The target is the bacterial ribosomal silencing factor RsfS: MQPDNLQQFIIQKIEDIKGKDIVTLDVRGKSSITDYMIICTGTSNRHVSSIADNIIEEAKKAGLLVLGSEGQADADWIVVDLDNVIVHVMQEESRQLYELEKLWG

The starting antibody Fv, numbered sequentially along each of its heavy and light chains, is: VH: EVQLVQSGAEVKKPGESLKISCKGSGYTFMYHSMGWVRQMPGKGLEWMGDIDVLKSKTTYSEKFKVQVTISADKSISTAYLQWSSLKASDTAMYYCARGSILAYQKSKYRLEYWGQGTLVTVSS VL: DIVMTQTPLSLSVTPGQPASISCRSSQSLLDSDGINYLHWYLQKPGQSPQLLIYKASNRFSGVPDRFSGSGSGTDFTLKISRVEAEDVGVYYCSQSYQYPLTFGQGTKVEIK

Folding the sequences together gives this model.
Amino acid sequence: MQPDNLQQFIIQKIEDIKGKDIVTLDVRGKSSITDYMIICTGTSNRHVSSIADNIIEEAKKAGLLVLGSEGQADADWIVVDLDNVIVHVMQEESRQLYELEKLWG
Amino acid sequence: EVQLVQSGAEVKKPGESLKISCKGSGYTFMYHSMGWVRQMPGKGLEWMGDIDVLKSKTTYSEKFKVQVTISADKSISTAYLQWSSLKASDTAMYYCARGSILAYQKSKYRLEYWGQGTLVTVSS
Amino acid sequence: DIVMTQTPLSLSVTPGQPASISCRSSQSLLDSDGINYLHWYLQKPGQSPQLLIYKASNRFSGVPDRFSGSGSGTDFTLKISRVEAEDVGVYYCSQSYQYPLTFGQGTKVEIK
């Protein structure tokens, strides 16, 4: 799947579970680990988990490579590695603390 | 599979410098703090400090803050513990340990995975 | 600094029998989020420590269900329902409520 199509696919899966404040960052030339980052906000630990689970499940159904995910135990910040895209699902407090948009934007 | 591989044992003399390493694999290095824990011969565990790799911010136990430097190189997924001048009382086992994924409350992590340890012996 | 006090410091257990280790903190580890930032580690002979229980009562991945944690505030307990030979080692409680992170002095568990 082309990177732009992958981003649009992932954004839709976030929106399907009512993820908030979706931002896409082009990190080509800034990061060696991925091409794009998608950042979104969940309103609770359960909501963050639900968003991340939906992304993983739908990506697998679409035949996409899911390299891994981290953070499920606490679910205040879950990272999903889809190779060319890394998705950050965060509660508002974690998102404000780490300000990934400023780091990579 | 998460692995933390530490540099090998060191035998040093007082006054010498030393930098030991801890290389992480099987996870995204920059999203986890790396802590350092000392265990003196026959003694318990002492937390020395940590590094928030993403923000490049170190926090030290008061006991160790002038004794050691904690750093990381995220391009090679490696954390470091460094002395500018070793003392005989620095003889101990040193562990790196990876925290849980970073949370909005900085101290509130657990040490989920541990390196094999680096034995540092300092004798005259 | 939060002081962590373990009792007993040494424990000799007949195989198959239960064991219990207490950990008391010098201040409450219960945060406003309803979570106790208290963790348990095991260091087997000649090995690195390993995480057993996090946030007072959650078993870490791969930890057998014979291990359980309980307690809140300042008083916490680790229980082993049936001690096995592989459970020998030193058990540490630790707090991550605030910096600096601190450990209890350890409880050595042996088979008799």
């Amino acid at each position: 799947m082309q990177p732009d199509n992958l981003q649009q696919f992932i954004i839709q899966k976030i929106e399907d579970i009512k993820g908030k404040d979706i931002v896409t960052l082009d990190v080509r030339g800034k990061s060696s680990i991925t091409d794009y980052m998608i950042i979104c906000t969940g309103t609770s630990n359960r909501h963050v988990s639900s968003i991340a689970d939906n992304i993983i499940e739908e990506a697998k159904k679409a035949g996409l490579l899911v390299l891994g995910s981290e953070g499920q135990a606490d679910a205040d910040w879950i990272v999903v590695d889809l190779d060319n895209v890394i998705v950050h699902v965060m509660q508002e407090e974690s998102r404000q603390l780490y300000e990934l948009e400023k780091l990579w934007g | 599979e998460v692995q933390l591989v530490q540099s090998g044992a060191e035998v040093k003399k007082p006054g010498e410098s030393l930098k030991i390493s801890c290389k992480g694999s099987g996870y995204t290095f920059m999203y986890h703090s790396m802590g350092w824990v000392r265990q003196m011969p026959g003694k318990g565990l002492e937390w020395m400090g940590d590094i928030d790799v993403l923000k490049s911010k170190t926090t030290y136990s008061e006991k160790f803050k002038v004794q050691v430097t904690i750093s990381a190189d995220k391009s090679i997924s490696t954390a470091y513990l460094q002395w500018s001048s070793l003392k005989a009382s620095d003889t101990a086992m040193y562990y790196c340990a990876r925290g849980s994924i970073l949370a909005y409350q900085k101290s509130k992590y657990r040490l989920e995975y541990w390196g094999q340890g680096t034995l540092v012996t300092v004798s005259s | 600094d939060i002081v962590m006090t373990q009792t007993p410091l040494s424990l000799s257990v007949t195989p198959g029998q239960p064991a219990s280790i207490s950990c008391r903190s010098s201040q409450s580890l219960l945060d406003s989020d309803g979570i106790n930032y208290l963790h348990w580690y095991l260091q087997k002979p000649g090995q690195s420590p390993q995480l057993l229980i996090y946030k007072a009562s959650n078993r870490f991945s791969g930890v057998p269900d014979r291990f359980s944690g309980s307690g809140s505030g300042t008083d916490f307990t680790l229980k082993i329902s049936r001690v096995e030979a592989e459970d020998v080692g030193v058990y540490y409680c630790s707090q991550s409520y605030q910096y600096p992170l601190t450990f209890g002095q350890g409880t050595k568990v042996e088979i008799k």

Every structure here is a prediction, and every effect on binding is computed from it rather than measured.

What happens with heavy p.Ala103Ser and p.Tyr104Ala, both in CDR-H3? Heavy Ala103 hydrogen-bonds through its backbone to target Tyr98, and heavy Tyr104 rests against target Glu93.

Computed binding goes up, and this variant becomes the running best. The serine meets target Asp76, while the new alanine keeps the Glu93 contact and adds a backbone hydrogen bond to target Ser94. Heavy Asp52 and Lys106 also settle against target Tyr98 and Leu97, respectively. Removing the bulky ring may let the loop sit closer, though the credit belongs to the pair.

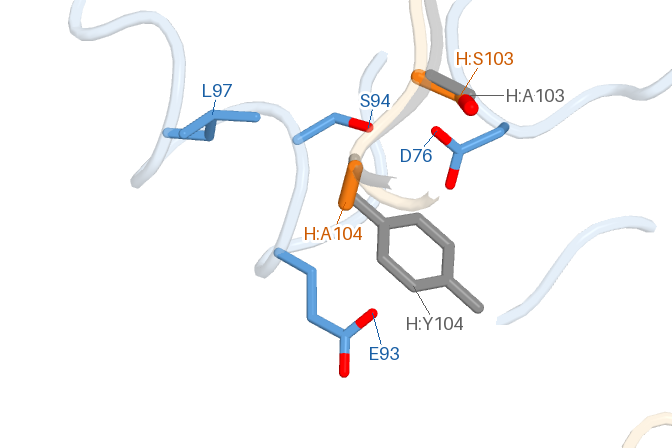
Heavy p.Ala103Ser and p.Tyr104Ala beside target Asp76, Glu93 and Ser94, with old side chains gray, new ones orange and target residues blue. Only one of the repeated predictions is pictured each time, with dashes for its possible hydrogen bonds; the text counts only contacts that most of the models share.

How do heavy p.Ile101Thr and p.Ala104Arg fare? The isoleucine lies against target Glu70 and Gly71, and the alanine contacts target Glu93 and Ser94.

Computed binding goes down, so neither is kept. The arginine forms salt bridges with target Asp76 and Glu93 and a hydrogen bond to target Gln91. However, the threonine reaches only Gly71, heavy Asp52 loses target Tyr98, and heavy Ser103 leaves Asp76. The new charge pairs apparently do not repay the fit lost around them.

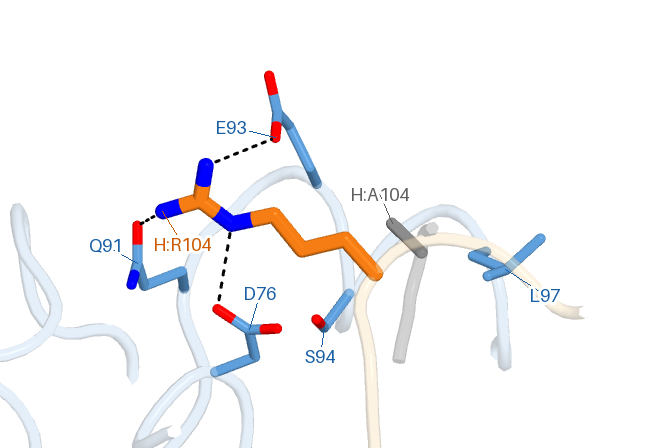
Heavy p.Ala104Arg with target Asp76, Gln91 and Glu93.

What about heavy p.His32Gly in CDR-H1 with heavy p.Lys55Phe in CDR-H2? The histidine hydrogen-bonds to target Glu70. The lysine lies along target Tyr98 and hydrogen-bonds to the backbone of target Leu97.

Computed binding falls sharply, and the running best stands. The complex cannot be modelled reliably, so there are no new contacts to read. Glycine has no side chain to offer Glu70 and may loosen the loop, but the rigid phenylalanine could also contribute.

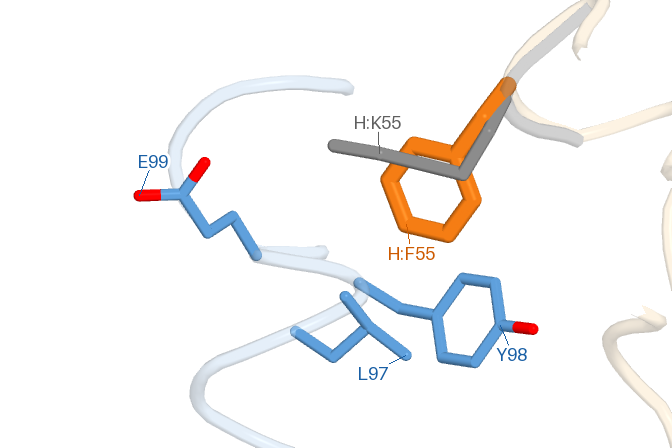
Heavy p.Lys55Phe, overlaid on the earlier design's pose, with target Leu97, Tyr98 and Glu99.

Suppose heavy p.Lys55Leu comes with heavy p.Lys106Glu in CDR-H3: what then? Both lysines contact target Leu97, and the first also touches target Tyr98.

The result is a large drop in computed binding, and the variant is set aside. Its placement on the target is uncertain. One possibility is that the glutamate repels a site already bearing target Asp74, Asp76 and Glu93, though this pair cannot convict either substitution alone.

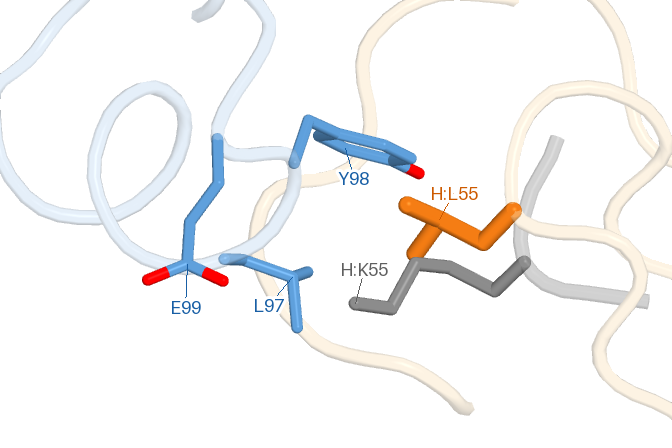
Heavy p.Lys55Leu near target Leu97, Tyr98 and Glu99.

Where do heavy p.His32Lys and p.Lys106Tyr lead? They replace the histidine bonded to target Glu70 and the lysine resting on target Leu97.

Computed binding goes far down, and neither carries forward. No dependable structure emerges. Lysine might seem a natural partner for glutamate, but a flexible chain may be a poor replacement for a ring that holds its hydrogen-bonding group in place. The tyrosine's share is unknown.

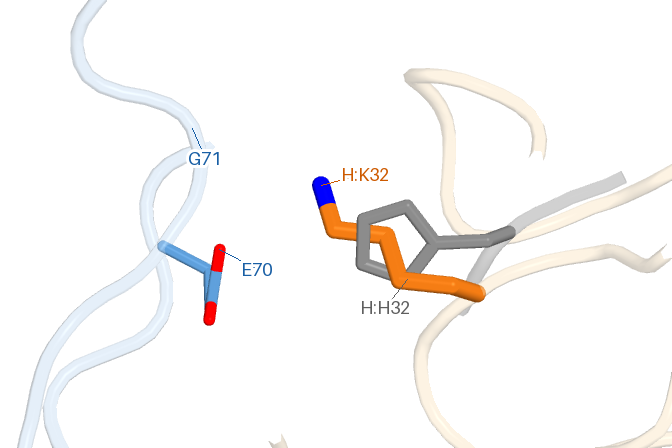
Heavy p.His32Lys beside target Glu70 and Gly71.

What does heavy p.Ser33Arg do on its own? This CDR-H1 serine has no consistent contact with the target.

It sends computed binding up and joins the running best. The arginine only grazes target Tyr98, and heavy Leu54 loses a contact with target Trp77, so the contacts do not explain the gain. Added positive charge near an acidic site is one possible reason.

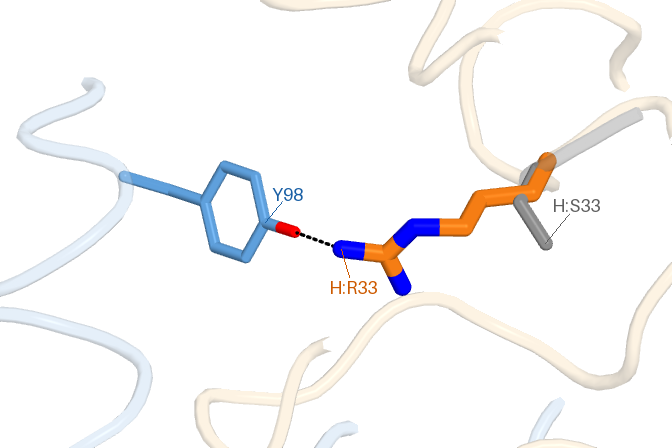
Heavy p.Ser33Arg with target Tyr98.

How does the design respond to heavy p.Tyr27Phe and light p.Tyr54Lys? The first tyrosine, in CDR-H1, brushes target Glu70. The second, in the framework, brushes target Ala73.

Computed binding declines, and both tyrosines stay. Their replacements make the same faint contacts, leaving the loss unexplained. Either tyrosine might help support the antibody's own loops.

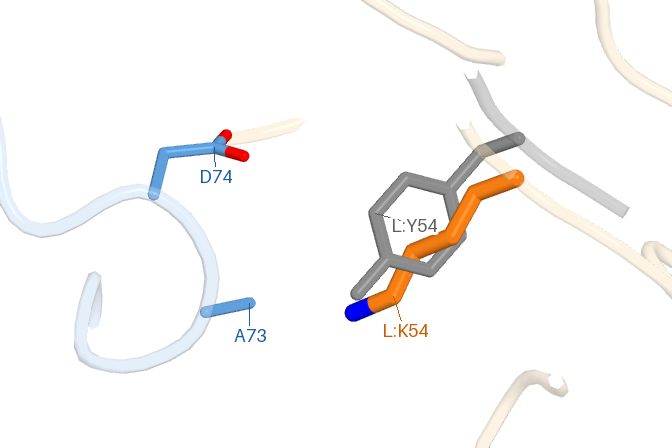
Light p.Tyr54Lys near target Ala73 and Asp74.

What follows from heavy p.Thr28Leu with heavy p.Ser100Lys? The CDR-H1 threonine hydrogen-bonds to target Glu70 through backbone and side chain, while the CDR-H3 serine just reaches target Asp74.

Computed binding drops steeply, leaving the running best as it is. The prediction settles on no trustworthy arrangement. Leucine lacks the hydroxyl that bonds to Glu70, and lysine may crowd the base of CDR-H3, so either could be responsible.

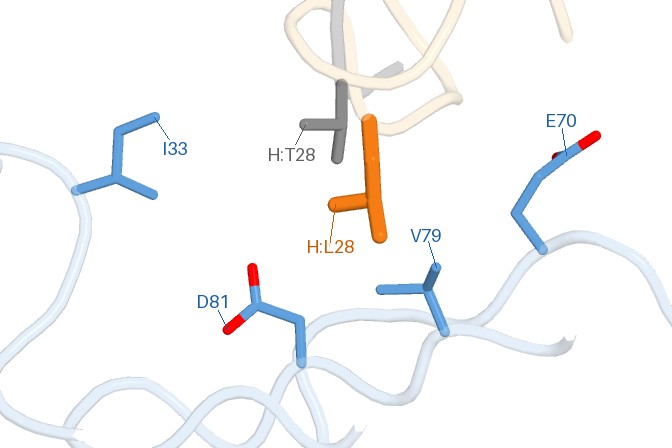
Heavy p.Thr28Leu with target Ile33, Glu70, Val79 and Asp81.

And if the substitutions are heavy p.Arg33Tyr and p.Leu102Ile? The arginine skims target Tyr98, and the CDR-H3 leucine nestles against target Trp77 and Tyr98.

This pair takes computed binding down and is dropped. Both new residues keep the old partners. Heavy Ser103 gains a backbone hydrogen bond to Tyr98, and heavy Lys106 leaves target Leu97. The cost may lie in the lost positive charge, or in how isoleucine's different branching fits the aromatic rings.

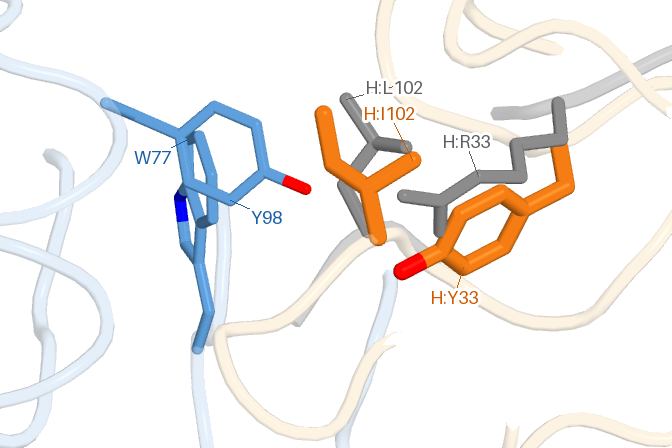
Heavy p.Arg33Tyr and p.Leu102Ile beside target Trp77 and Tyr98.

What comes of heavy p.Asp52Tyr and p.Leu54Ile in CDR-H2? The aspartate touches and hydrogen-bonds to target Tyr98, and the leucine lies against target Tyr98 and Leu103.

Computed binding goes down a long way, so both original residues remain. The modelled complex is too uncertain to interpret. A bulky ring probably cannot reproduce the short aspartate's hydrogen bond, and isoleucine may disturb the neighbouring hydrophobic fit.

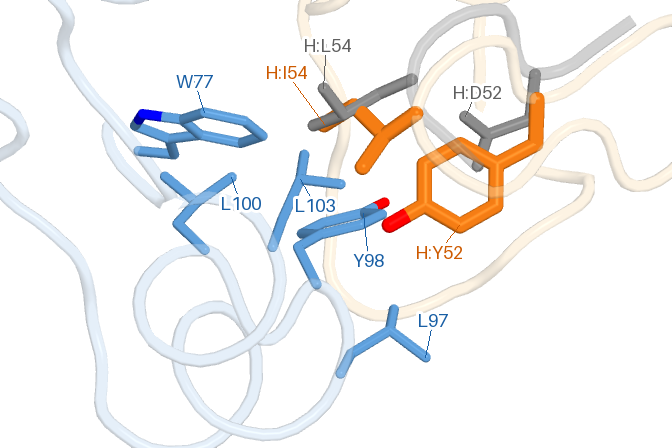
Heavy p.Asp52Tyr and p.Leu54Ile with target Trp77, Tyr98 and Leu103.

What is the effect of heavy p.Ala104Met alone? The alanine sits against target Glu93 and Ser94, with its backbone hydrogen-bonded to the latter.

Computed binding plunges, and alanine is retained. There is no reliable model of the new contacts, but the loss belongs to this substitution. A long nonpolar side chain probably suits this close, polar stretch of helix poorly.

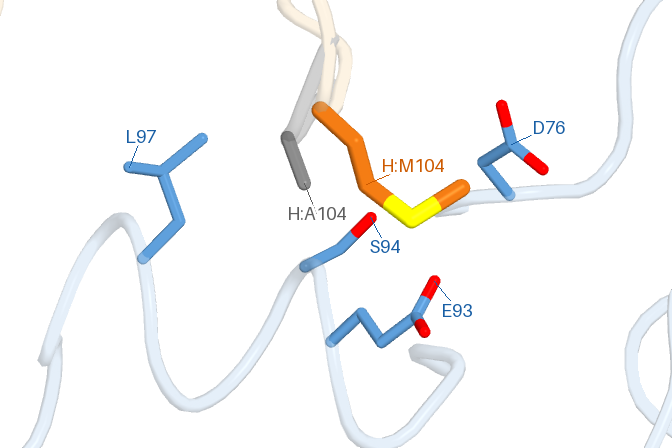
Heavy p.Ala104Met among target Asp76, Glu93, Ser94 and Leu97.

Which way do heavy p.Ser100Asn and p.Leu102Phe move things? The serine is at the fringe of target Asp74, and the leucine contacts target Trp77 and Tyr98.

Computed binding moves down, and the running best holds. Both replacements keep those contacts and heavy Ile101 gains target Val79, but heavy Asp52 no longer fits closely against Tyr98. The larger ring may shift the packing around that tyrosine, although the asparagine cannot be excluded.

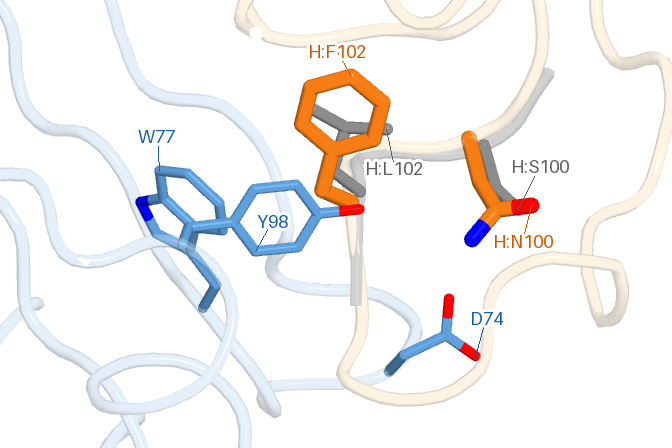
Heavy p.Ser100Asn and p.Leu102Phe with target Asp74, Trp77 and Tyr98.

What if heavy p.Ala104Arg is paired with heavy p.Asp52Thr? The alanine contacts target Glu93 and Ser94, and the aspartate hydrogen-bonds to target Tyr98.

A steep fall in computed binding rules this variant out. The arginine again forms salt bridges with target Asp76 and Glu93, but the threonine makes no lasting contact. Despite some gains elsewhere, heavy His32 loses its bond to target Glu70 and heavy Lys106 loses target Leu97. Both variants with this arginine give up the bond between heavy position 52 and Tyr98, which suggests that bond matters.

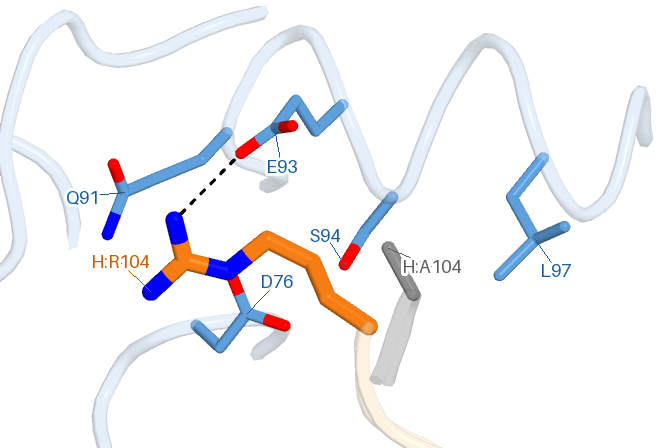
Heavy p.Ala104Arg beside target Asp76, Glu93 and Ser94.

How does light p.Tyr54Glu compare? This framework tyrosine makes only glancing contact with target Ala73.

Computed binding is essentially unchanged, and the substitution is not adopted. The glutamate stays just as peripheral. Hydrogen bonds appear from light Lys55 to the backbone of Ala73 and from the backbone of heavy Ser103 to target Tyr98, while heavy Lys106 leaves target Leu97. The ring at this position appears dispensable.

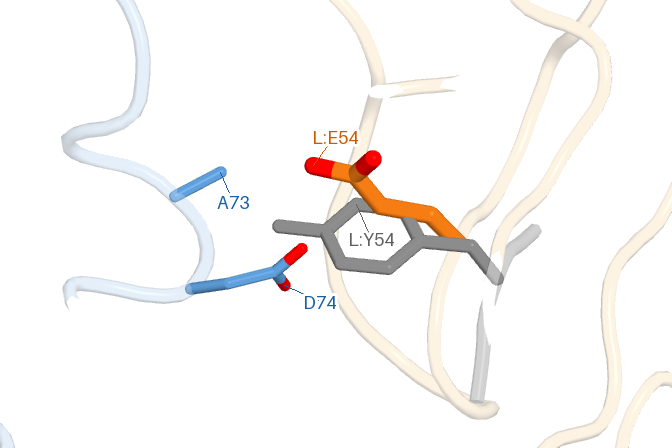
Light p.Tyr54Glu with target Ala73 and Asp74.

What do heavy p.His32Tyr and p.Lys55Leu do together? The histidine hydrogen-bonds to target Glu70, while the lysine bonds to the backbone of target Leu97 and lies along target Tyr98.

Computed binding rises, making this variant the running best. The tyrosine keeps a hydrogen bond to Glu70 and also presses against it, and the leucine makes nonpolar contact with Leu97 and Tyr98. Heavy Ser103 gains a backbone bond to Tyr98 as heavy Lys106 eases off Leu97. Closer packing at either position could explain the gain. The earlier loss with this same leucine now seems more likely to stem from its companion, heavy p.Lys106Glu.

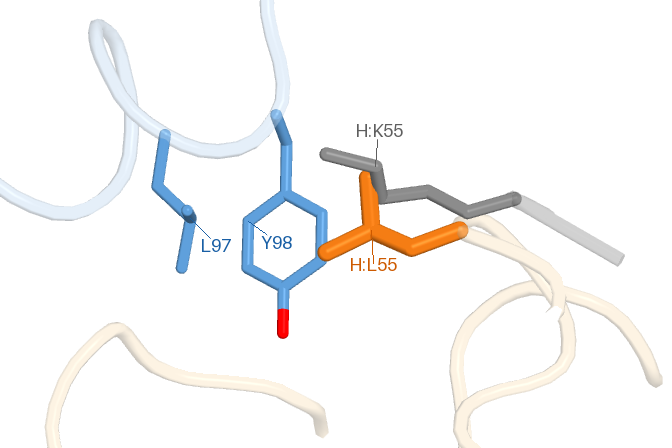
Heavy p.Lys55Leu beside target Leu97 and Tyr98.

What happens with heavy p.Lys106Ser and p.Arg110Lys in CDR-H3? The lysine now only skims target Leu97, and the arginine forms a salt bridge with target Asp74.

Computed binding goes down sharply, and neither is kept. The serine has no stable contact, and the new lysine misses Asp74, merely brushing target Ala73. Heavy Tyr31 loses its hydrogen bond to target His88, though heavy Ala104 gains a backbone bond to target Asp76. Lysine preserves the charge but probably lacks the reach and geometry of arginine. The serine may contribute too.

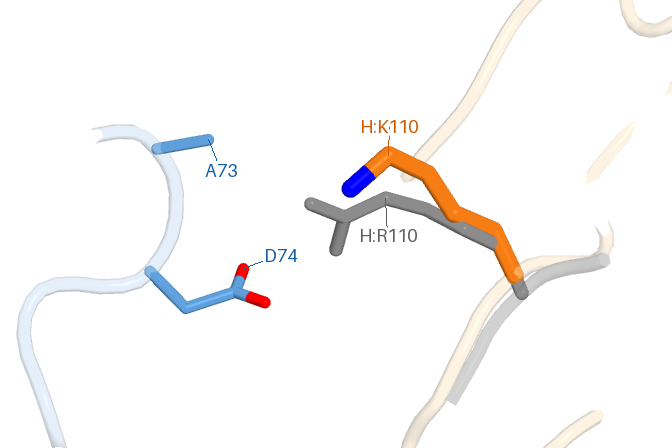
Heavy p.Arg110Lys near target Ala73 and Asp74.

The best design overall carries heavy p.His32Tyr, p.Ser33Arg, p.Lys55Leu, p.Ala103Ser and p.Tyr104Ala. Its computed binding is far above that of the start, and its interface is predicted with moderate confidence.

Its sequence is: VH: EVQLVQSGAEVKKPGESLKISCKGSGYTFMYYRMGWVRQMPGKGLEWMGDIDVLLSKTTYSEKFKVQVTISADKSISTAYLQWSSLKASDTAMYYCARGSILSAQKSKYRLEYWGQGTLVTVSS VL: DIVMTQTPLSLSVTPGQPASISCRSSQSLLDSDGINYLHWYLQKPGQSPQLLIYKASNRFSGVPDRFSGSGSGTDFTLKISRVEAEDVGVYYCSQSYQYPLTFGQGTKVEIK

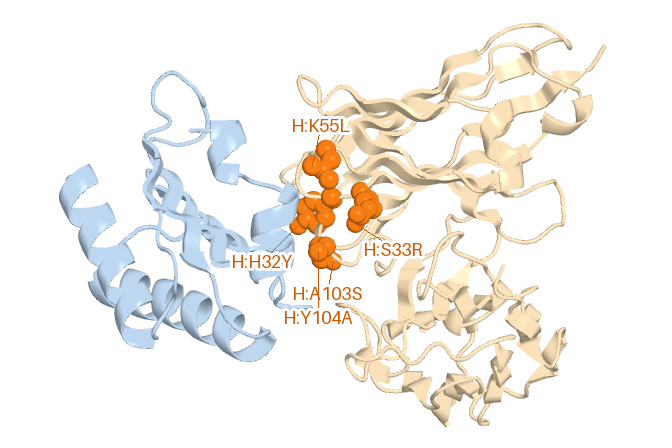
The whole final complex, with the target pale blue, the binder pale orange and side chains that differ from the start as orange spheres.

So what does RsfS want from a binder? The predictions favor a hydrophobic centre, with leucines at heavy 54, 55 and 102 covering target Trp77, Leu97, Tyr98 and Leu103. Alongside them, heavy Met30 meets target Trp104, heavy Ile101 rests on target Glu70 and Gly71, and heavy Tyr31 lies against target Trp77 and Val79 while bonding to target His88.

Around that centre, they favor well-placed polar partners: a hydrogen-bonding ring at heavy 32 for target Glu70, aspartate at heavy 52 for target Tyr98, and heavy Arg110 with light Lys55 for target Asp74. Small residues at heavy 103 and 104 let the backbone bond to the target's helix, and arginine at heavy 33 helps despite little direct contact.

The clearest thing to avoid is methionine at heavy 104, and other bulky residues there also look unfavorable. With less certainty, because the substitutions come in pairs, the predictions argue against reshaping heavy Leu102, enlarging heavy Ser100, placing an acid at heavy 106, replacing heavy Arg110 with lysine, or adding salt bridges at the expense of the fit around target Tyr98.